Substitutions in a nanobody against the toxin RelE

The target was the bacterial addiction module toxin RelE: MSWAISWEKRALKELAKLDRQHRTRVVEAVEGLAKDPFQGTAIEGQWEGLRRLRVGSYRVIYALDRGQLLVLVLRVGHRREVYR

The starting nanobody, numbered sequentially, was: QVQLVETGGGLVQPGGSLRLSCTASGFSFKFYIMNWVRQAPGKGLEWLSRILGATGTAKYADSVKGRFTISRDNAKNTLYLQMNSLQPDDTAVYFCARQAPGSSFGIGGLDSWGQGTQVTVSS

Predicted structure:
């Protein structure tokens, strides 16, 4: 079963700021979420319902809409910056 | 593109109640932590409350605990603040604000704001 992937506008802007090598790696990793949306780890604390995918030093923050089988990408950023 | 529009402000007598609404568009509202913040005349911003998207769990500043209730209706993309036992020092512009996903809590992590709605508590 394959999930659809959607990108929030902020996440697209953040993705566009990465150099080409890292952008390609992030896009490939996010496309993998279509077949395995749970491979990221749950974000603890008050961010319940959001998940984090590690791509080298970068993090992808995303949500799952199980009713629509949708992966919604909310943030892309370096691990030292994306949580600030 | 992201829009937050507050309504429901107005003039109310001390001890009265108001319910503020904030209608959201341009983003997937149900996945975001939402906040209320106010600014009294001549004062800085004061964070009041936040509510989680999925669970509806809420947190409050001590100044409003027990008097204010934050809630949301994800089907209507709307955030609410029920304000009871209002007093003159609750007079302020009240803002709806969206938490940047993953950010630290507090005013610095709010990435989108409404224009605000005026609440005036006076005899």
């Amino acid at each position: 079963m394959s999930w659809a992937i959607s990108w929030e506008k902020r996440a697209l802007k953040e993705l566009a700021k990465l150099d080409r090598q890292h952008r390609t790696r992030v896009v490939e990793a996010v496309e993998g979420l279509a077949k395995d949306p749970f491979q990221g780890t749950a974000i603890e604390g008050q961010w319940e319902g959001l998940r984090r995918l590690r791509v080298g030093s970068y993090r992808v923050i995303y949500a799952l809409d199980r009713g629509q089988l949708l992966v919604l990408v909310l943030r892309v950023g370096h691990r030292r910056e994306v949580y600030r | 593109q992201v829009q937050l529009v507050e309504t429901g402000g107005g003039l109310v007598q001390p001890g009265g109640s108001l319910r503020l609404s904030c209608t959201a568009s341009g983003f997937s509202f149900k996945f975001y932590i939402m906040n209320w913040v106010r600014q009294a005349p001549g004062k800085g911003l004061e964070w009041l409350s936040r509510i989680l998207g999925a669970t509806g769990t809420a947190k409050y500043a001590d100044s409003v605990k027990g008097r204010f209730t934050i809630s949301r209706d994800n089907a209507k993309n709307t955030l609410y603040l029920q304000m009871n036992s209002l007093q003159p020092d609750d007079t302020a512009v009240y803002f709806c604000a969206r938490q940047a996903p993953g950010s630290s809590f507090g005013i610095g992590g709010l990435d989108s704001w409404g224009q605000g709605t005026q609440v005036t508590v006076s005899s």

All structures and binding outcomes here were predicted by a model, not measured.

1. Changing nanobody arginine 50 to lysine, glycine 102 to tyrosine and aspartate 111 to lysine was computed to be strongly unfavorable against the starting reference. Arg50 had hydrogen-bonded to RelE Gln46, Asp111 had formed a salt bridge with RelE Arg10, and Gly102 had grazed RelE Trp47, Ile61, Val82 and Tyr83. The mutant could not be placed reliably, so charge repulsion and crowding were only possible explanations.

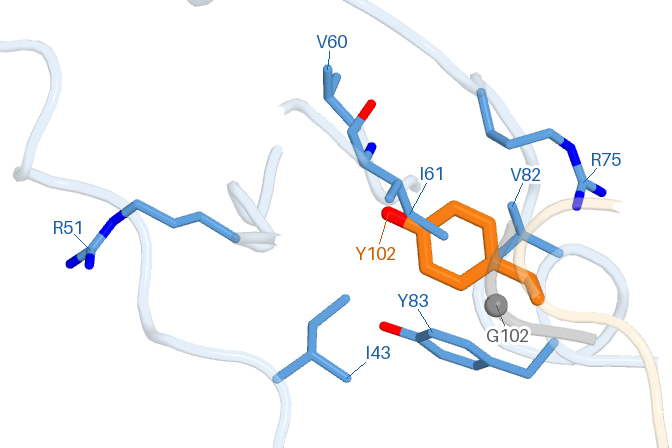
Glycine 102 to tyrosine, overlaid on the reference pose near RelE Ile61, Val82 and Tyr83, with the old residue gray, the new orange and the target blue. The close-ups each come from a single predicted structure, whose polar contacts are dashed; a bond that most other predictions lack is treated as absent in the text.

2. Lysine 30 to serine, tyrosine 32 to phenylalanine and serine 103 to histidine were together computed to be very unfavorable. No dependable complex emerged. The substitutions removed the charge that paired with RelE Asp65 and the hydroxyl that probably bonded to RelE Glu8, and either loss could have mattered.

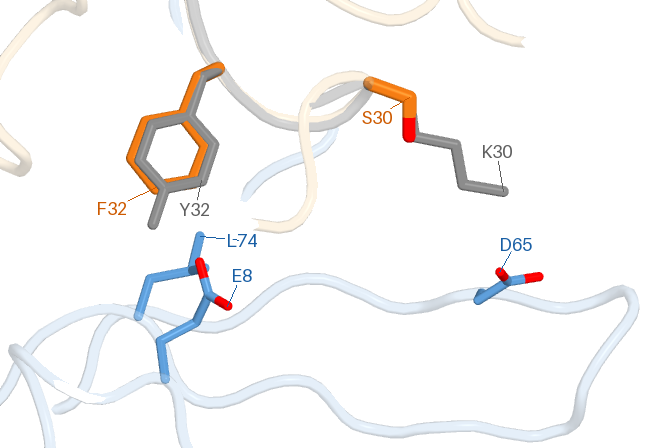
Tyrosine 32 to phenylalanine and lysine 30 to serine, overlaid on the reference pose near RelE Glu8, Asp65 and Leu74.

3. Alanine 54 to lysine, in CDR2, was computed to be favorable, and this mutant became the reference. Alanine had made no stable contact, whereas lysine brushed RelE Glu48, although nanobody Lys59 stopped resting on RelE Gln46. Attraction between opposite charges plausibly explained the gain.

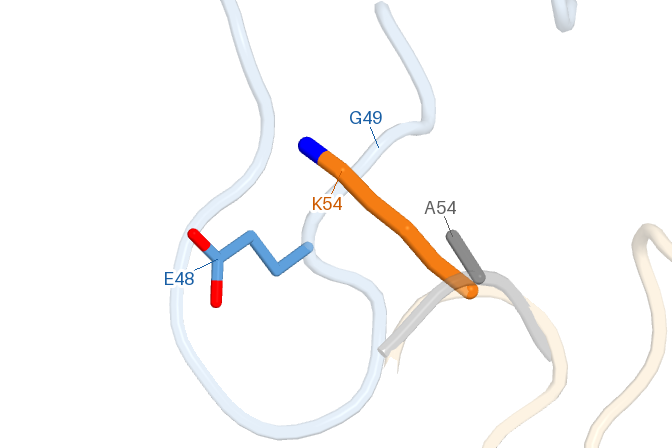
Alanine 54 to lysine beside RelE Glu48 and Gly49.

4. Pairing isoleucine 33 to asparagine with proline 101 to leucine was computed to be highly unfavorable. Both original residues had lain against RelE Trp47, with Pro101 also meeting RelE Leu74 and Arg75. The mutant's placement was uncertain, perhaps because it gave up nonpolar surface and proline's rigidity.

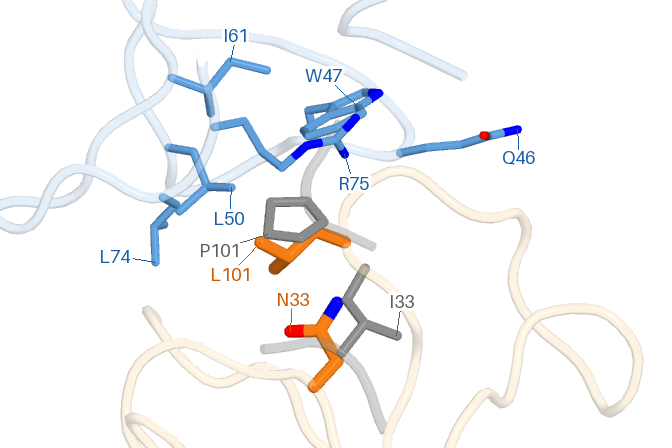
Proline 101 to leucine and isoleucine 33 to asparagine near RelE Gln46, Trp47 and Leu74.

5. For glycine 26 to alanine, serine 28 to glycine and serine 103 to lysine, the computed outcome was strongly unfavorable. Position 26 lost a faint contact with RelE Glu8, while Gly28 kept the backbone hydrogen bond there. Lys103 lay against RelE Tyr83 and Arg84 without serine's backbone hydrogen bond to RelE Trp47, and nanobody Pro101 left RelE Leu74. New contacts elsewhere apparently did not compensate.

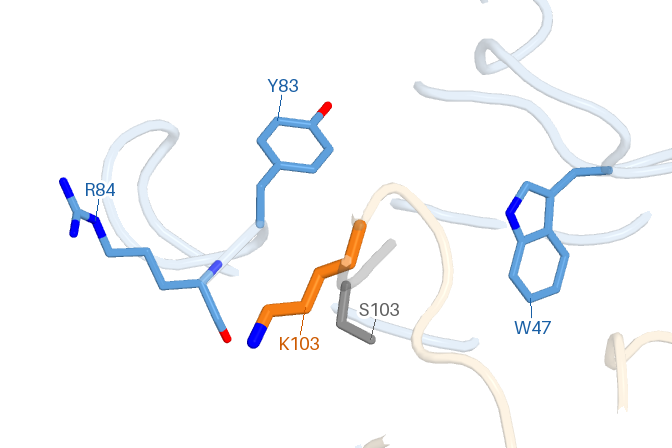
Serine 103 to lysine with RelE Trp47, Tyr83 and Arg84.

6. Lysine 30 to tyrosine with serine 103 to asparagine was computed to be very unfavorable. Neutral tyrosine could not replace the salt bridge to RelE Asp65, and asparagine may have disturbed the backbone bond to RelE Trp47, but there was no trustworthy structure to check.

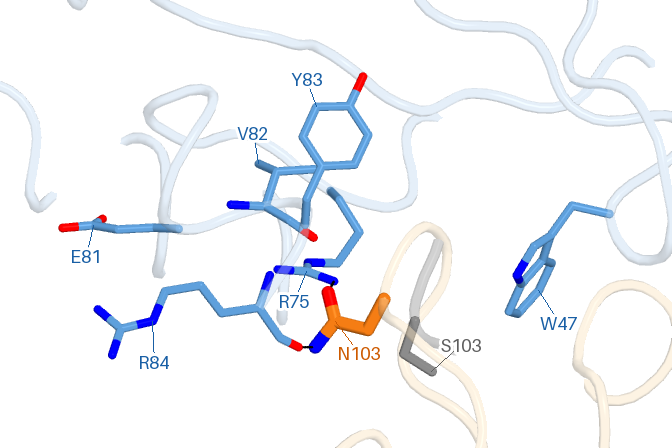
Serine 103 to asparagine near RelE Trp47, Arg75 and Tyr83.

7. Glycine 56 to glutamine and glutamine 99 to glutamate were computed to be favorable, and both joined the reference. Position 56 stayed off the target, and Glu99 rested on RelE Trp47 as glutamine had. Nanobody Phe31 gained contact with RelE Leu50, while nanobody Phe105 left RelE Gln46. Better hydrophobic packing may have helped, but neither substitution could be credited alone.

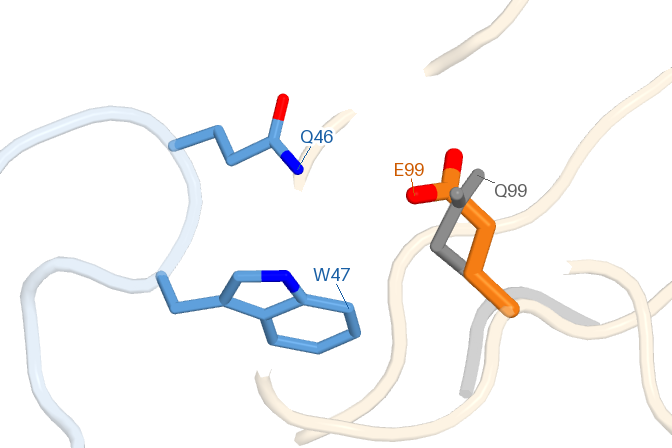
Glutamine 99 to glutamate beside RelE Gln46 and Trp47.

8. A mutant combining glycine 53 to alanine, threonine 55 to serine and alanine 58 to proline was computed to be favorable and became the reference. None of these CDR2 positions steadily touched RelE before or after, so contacts did not explain the gain. Alanine and proline might have stiffened the loop.

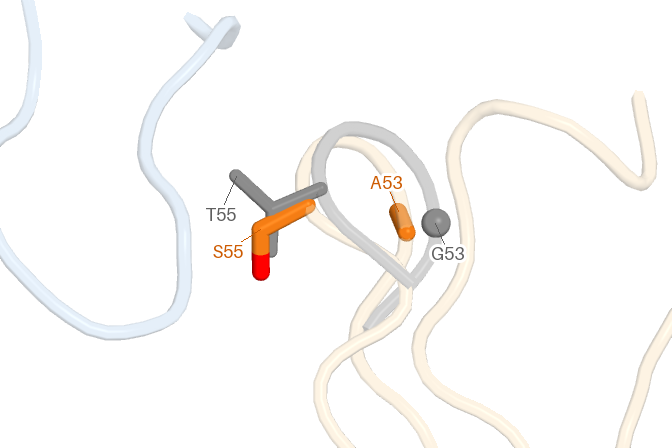
Glycine 53 to alanine and threonine 55 to serine, with no RelE residue close enough to draw.

9. Serine 28 to asparagine, lysine 54 to asparagine and alanine 100 to tyrosine were computed to be highly unfavorable. Asn28 kept its bonding to RelE Glu8 and reached RelE Leu72, but Asn54 lost RelE Glu48. Tyr100 pressed on RelE Arg10 and Arg75, which alanine had only skimmed. Nanobody Ser103 and Ser104 lost their backbone bonds to RelE Trp47 and Tyr83, respectively, suggesting a displaced CDR3.

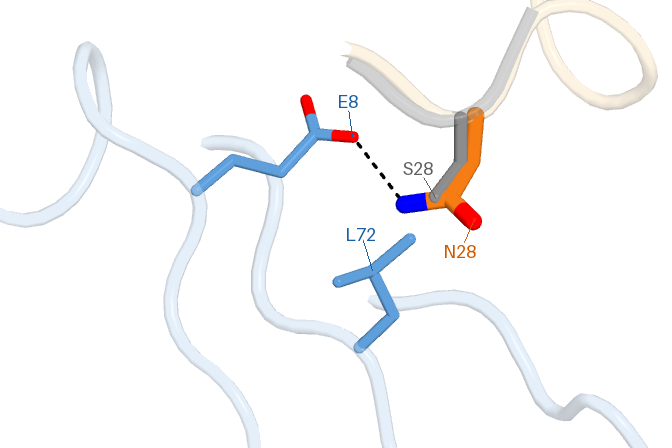
Serine 28 to asparagine with RelE Glu8 and Leu72.

10. On its own, serine 103 to tryptophan was computed to be unfavorable. The indole met RelE Ile61, Arg75, Gly77 and Val82, but the backbone hydrogen bonds to RelE Gln46 and Trp47 vanished, as did the one between nanobody Ser104 and RelE Tyr83. The added packing seemed worth less than the bonding that a small residue allowed.

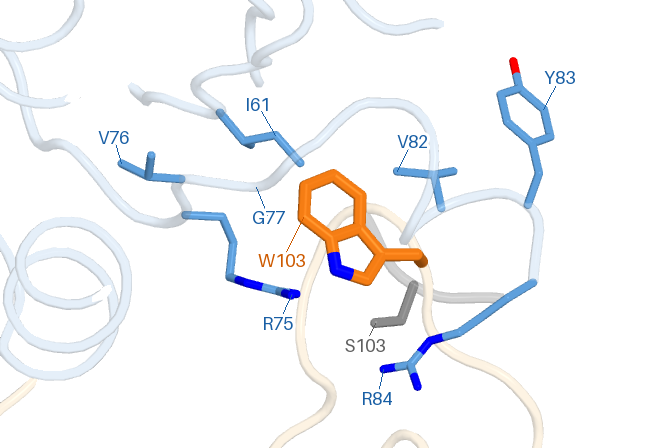
Serine 103 to tryptophan among RelE Ile61, Arg75, Gly77 and Val82.

11. Serine 104 to isoleucine plus aspartate 111 to asparagine was computed to be strongly unfavorable. The main-chain hydrogen bond to RelE Tyr83 and the salt bridge to RelE Arg10 both dwindled to glancing contacts. Asparagine has aspartate's shape without its charge, which probably explained the latter loss.

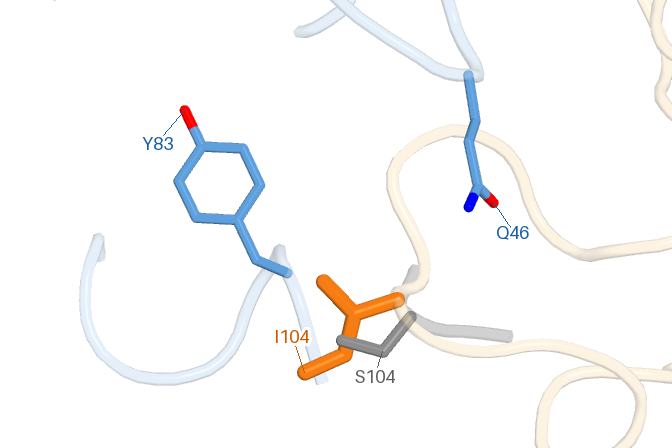
Serine 104 to isoleucine near RelE Gln46 and Tyr83.

12. With phenylalanine 31 to valine and serine 103 to methionine, the computed result was very unfavorable. The aromatic ring had covered RelE Leu50, Ala63, Asp65 and Leu72, whereas the smaller valine met only RelE Leu74. Met103 lacked serine's backbone bonds, and nanobody Ser104 lost its own. Poorer coverage and lost bonding could both have contributed.

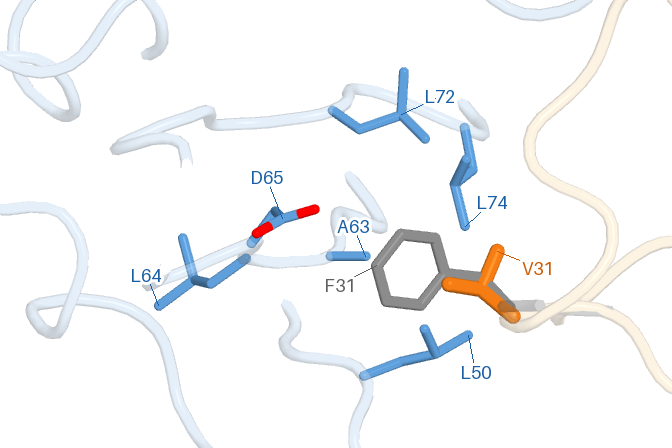
Phenylalanine 31 to valine with RelE Leu50, Ala63, Leu72 and Leu74.

13. Arginine 98 to alanine with proline 101 to tryptophan was computed to be highly unfavorable. Position 98 lost a marginal contact with RelE Arg10. Trp101 kept the backbone bond to RelE Arg75 and spread across RelE Ile43, Trp47, Leu50, Ile61 and Val82. Its bulk may have shifted the interface, since nanobody Tyr32 lost its packing and nanobody Ser103 its bond to RelE Trp47.

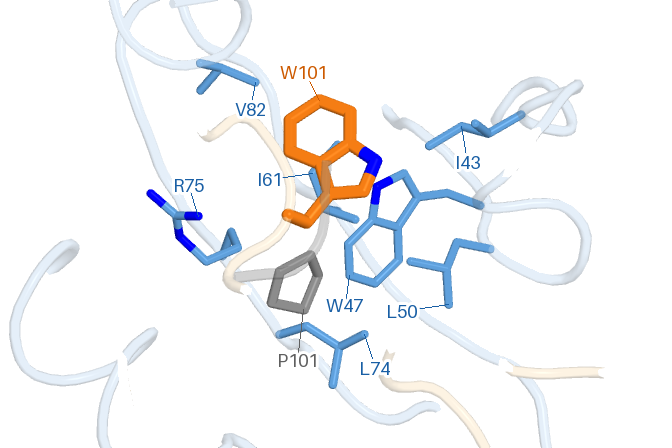
Proline 101 to tryptophan among RelE Ile43, Trp47, Leu50 and Ile61.

14. Together, arginine 50 to isoleucine, leucine 52 to asparagine and alanine 100 to tyrosine were computed to be strongly unfavorable. The CDR2 substitutions gave up hydrogen bonding and packing at RelE Gln46. Tyr100 again leaned on RelE Arg10 and Arg75 while nanobody Ser103 and Ser104 lost backbone bonds, echoing mutant 9 and suggesting that the ring distorted CDR3.

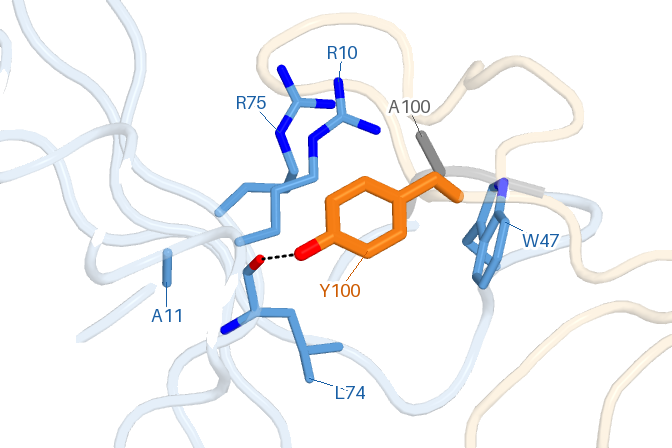
Alanine 100 to tyrosine beside RelE Arg10, Trp47 and Arg75.

15. Changing arginine 50 to asparagine, proline 101 to tyrosine and aspartate 111 to glutamine was computed to be very unfavorable. These positions had engaged RelE at Gln46, around Trp47 and at Arg10, respectively. Without a credible binding geometry, their effects could not be separated.

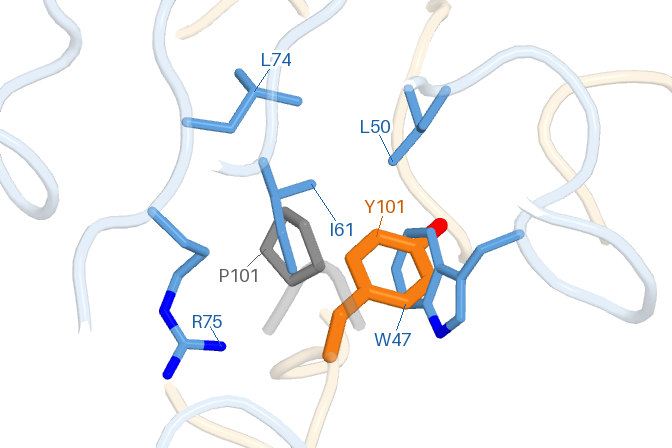
Proline 101 to tyrosine, overlaid on the reference pose near RelE Trp47, Leu74 and Arg75.

16. Phenylalanine 31 to methionine and alanine 100 to glutamine gave a highly unfavorable computed outcome. The binding mode was unresolved. Flexible methionine may have covered the patch around RelE Leu72 poorly, or glutamine may have been too large beside RelE Arg10 and Arg75.

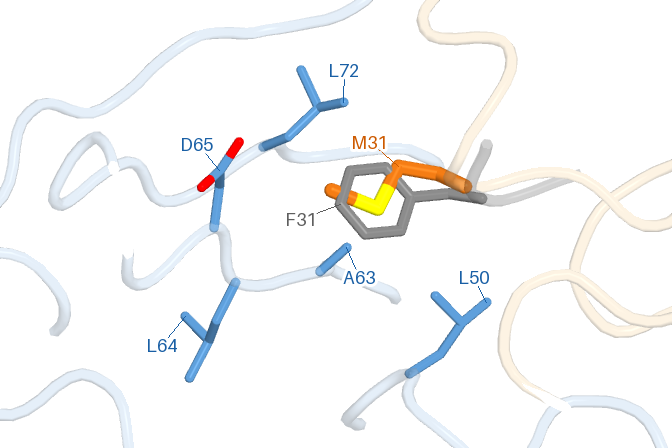
Phenylalanine 31 to methionine near RelE Leu50, Ala63 and Leu72.

17. Isoleucine 33 to tyrosine alone was computed to be strongly unfavorable. Isoleucine had fitted against RelE Gln46 and Trp47, and this substitution sufficed to leave the complex ill-defined. The site probably suited a compact, nonpolar side chain.

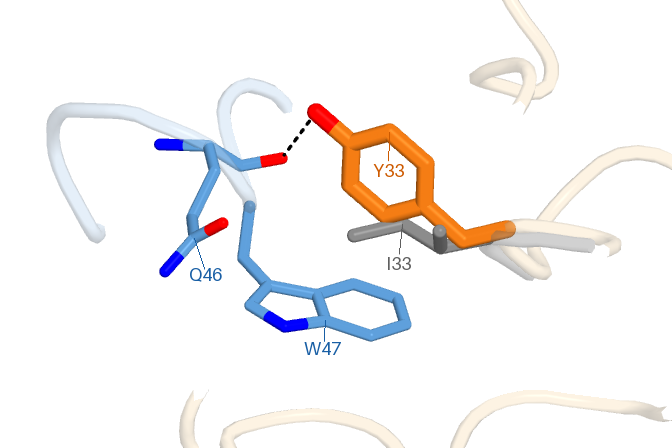
Isoleucine 33 to tyrosine beside RelE Gln46 and Trp47.

The best design was mutant 8, computed to be far more favorable than the start. It carried Ala53, Lys54, Ser55, Gln56, Pro58 and Glu99: QVQLVETGGGLVQPGGSLRLSCTASGFSFKFYIMNWVRQAPGKGLEWLSRILAKSQTPKYADSVKGRFTISRDNAKNTLYLQMNSLQPDDTAVYFCAREAPGSSFGIGGLDSWGQGTQVTVSS

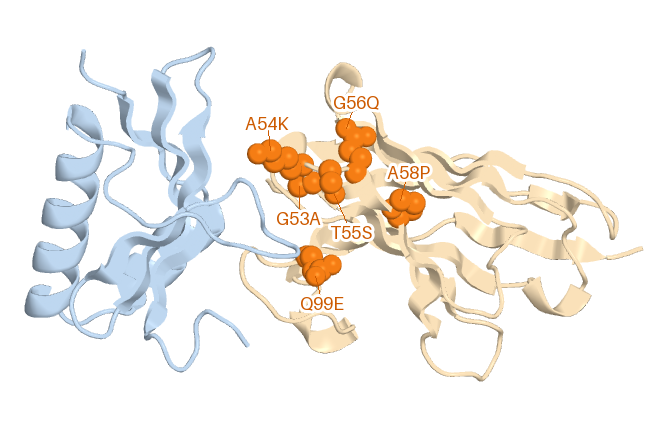
The final complex, with RelE pale blue, the nanobody pale orange and side chains that differ from the start as orange spheres.

Against RelE, the predictions favored an aromatic nanobody Phe31 on the target's Leu50, Ala63 and Leu72 patch, with compact Ile33 and Pro101 against the target's Trp47. Around that core, they favored keeping the salt bridges from nanobody Lys30 and Asp111 to RelE Asp65 and Arg10, the hydrogen bonds from nanobody Tyr32 and Arg50 to RelE Glu8 and Gln46, and small serines at nanobody positions 103 and 104 for backbone bonding. Of these positions, only 33 and 103 were tested alone.

Predicted gains came from a lysine near RelE Glu48 and from grouped substitutions, mostly in CDR2, that preserved the core. The predictions disfavored removing the paired charges or adding bulk at nanobody positions 33 and 100 to 104, even where a larger side chain found new packing.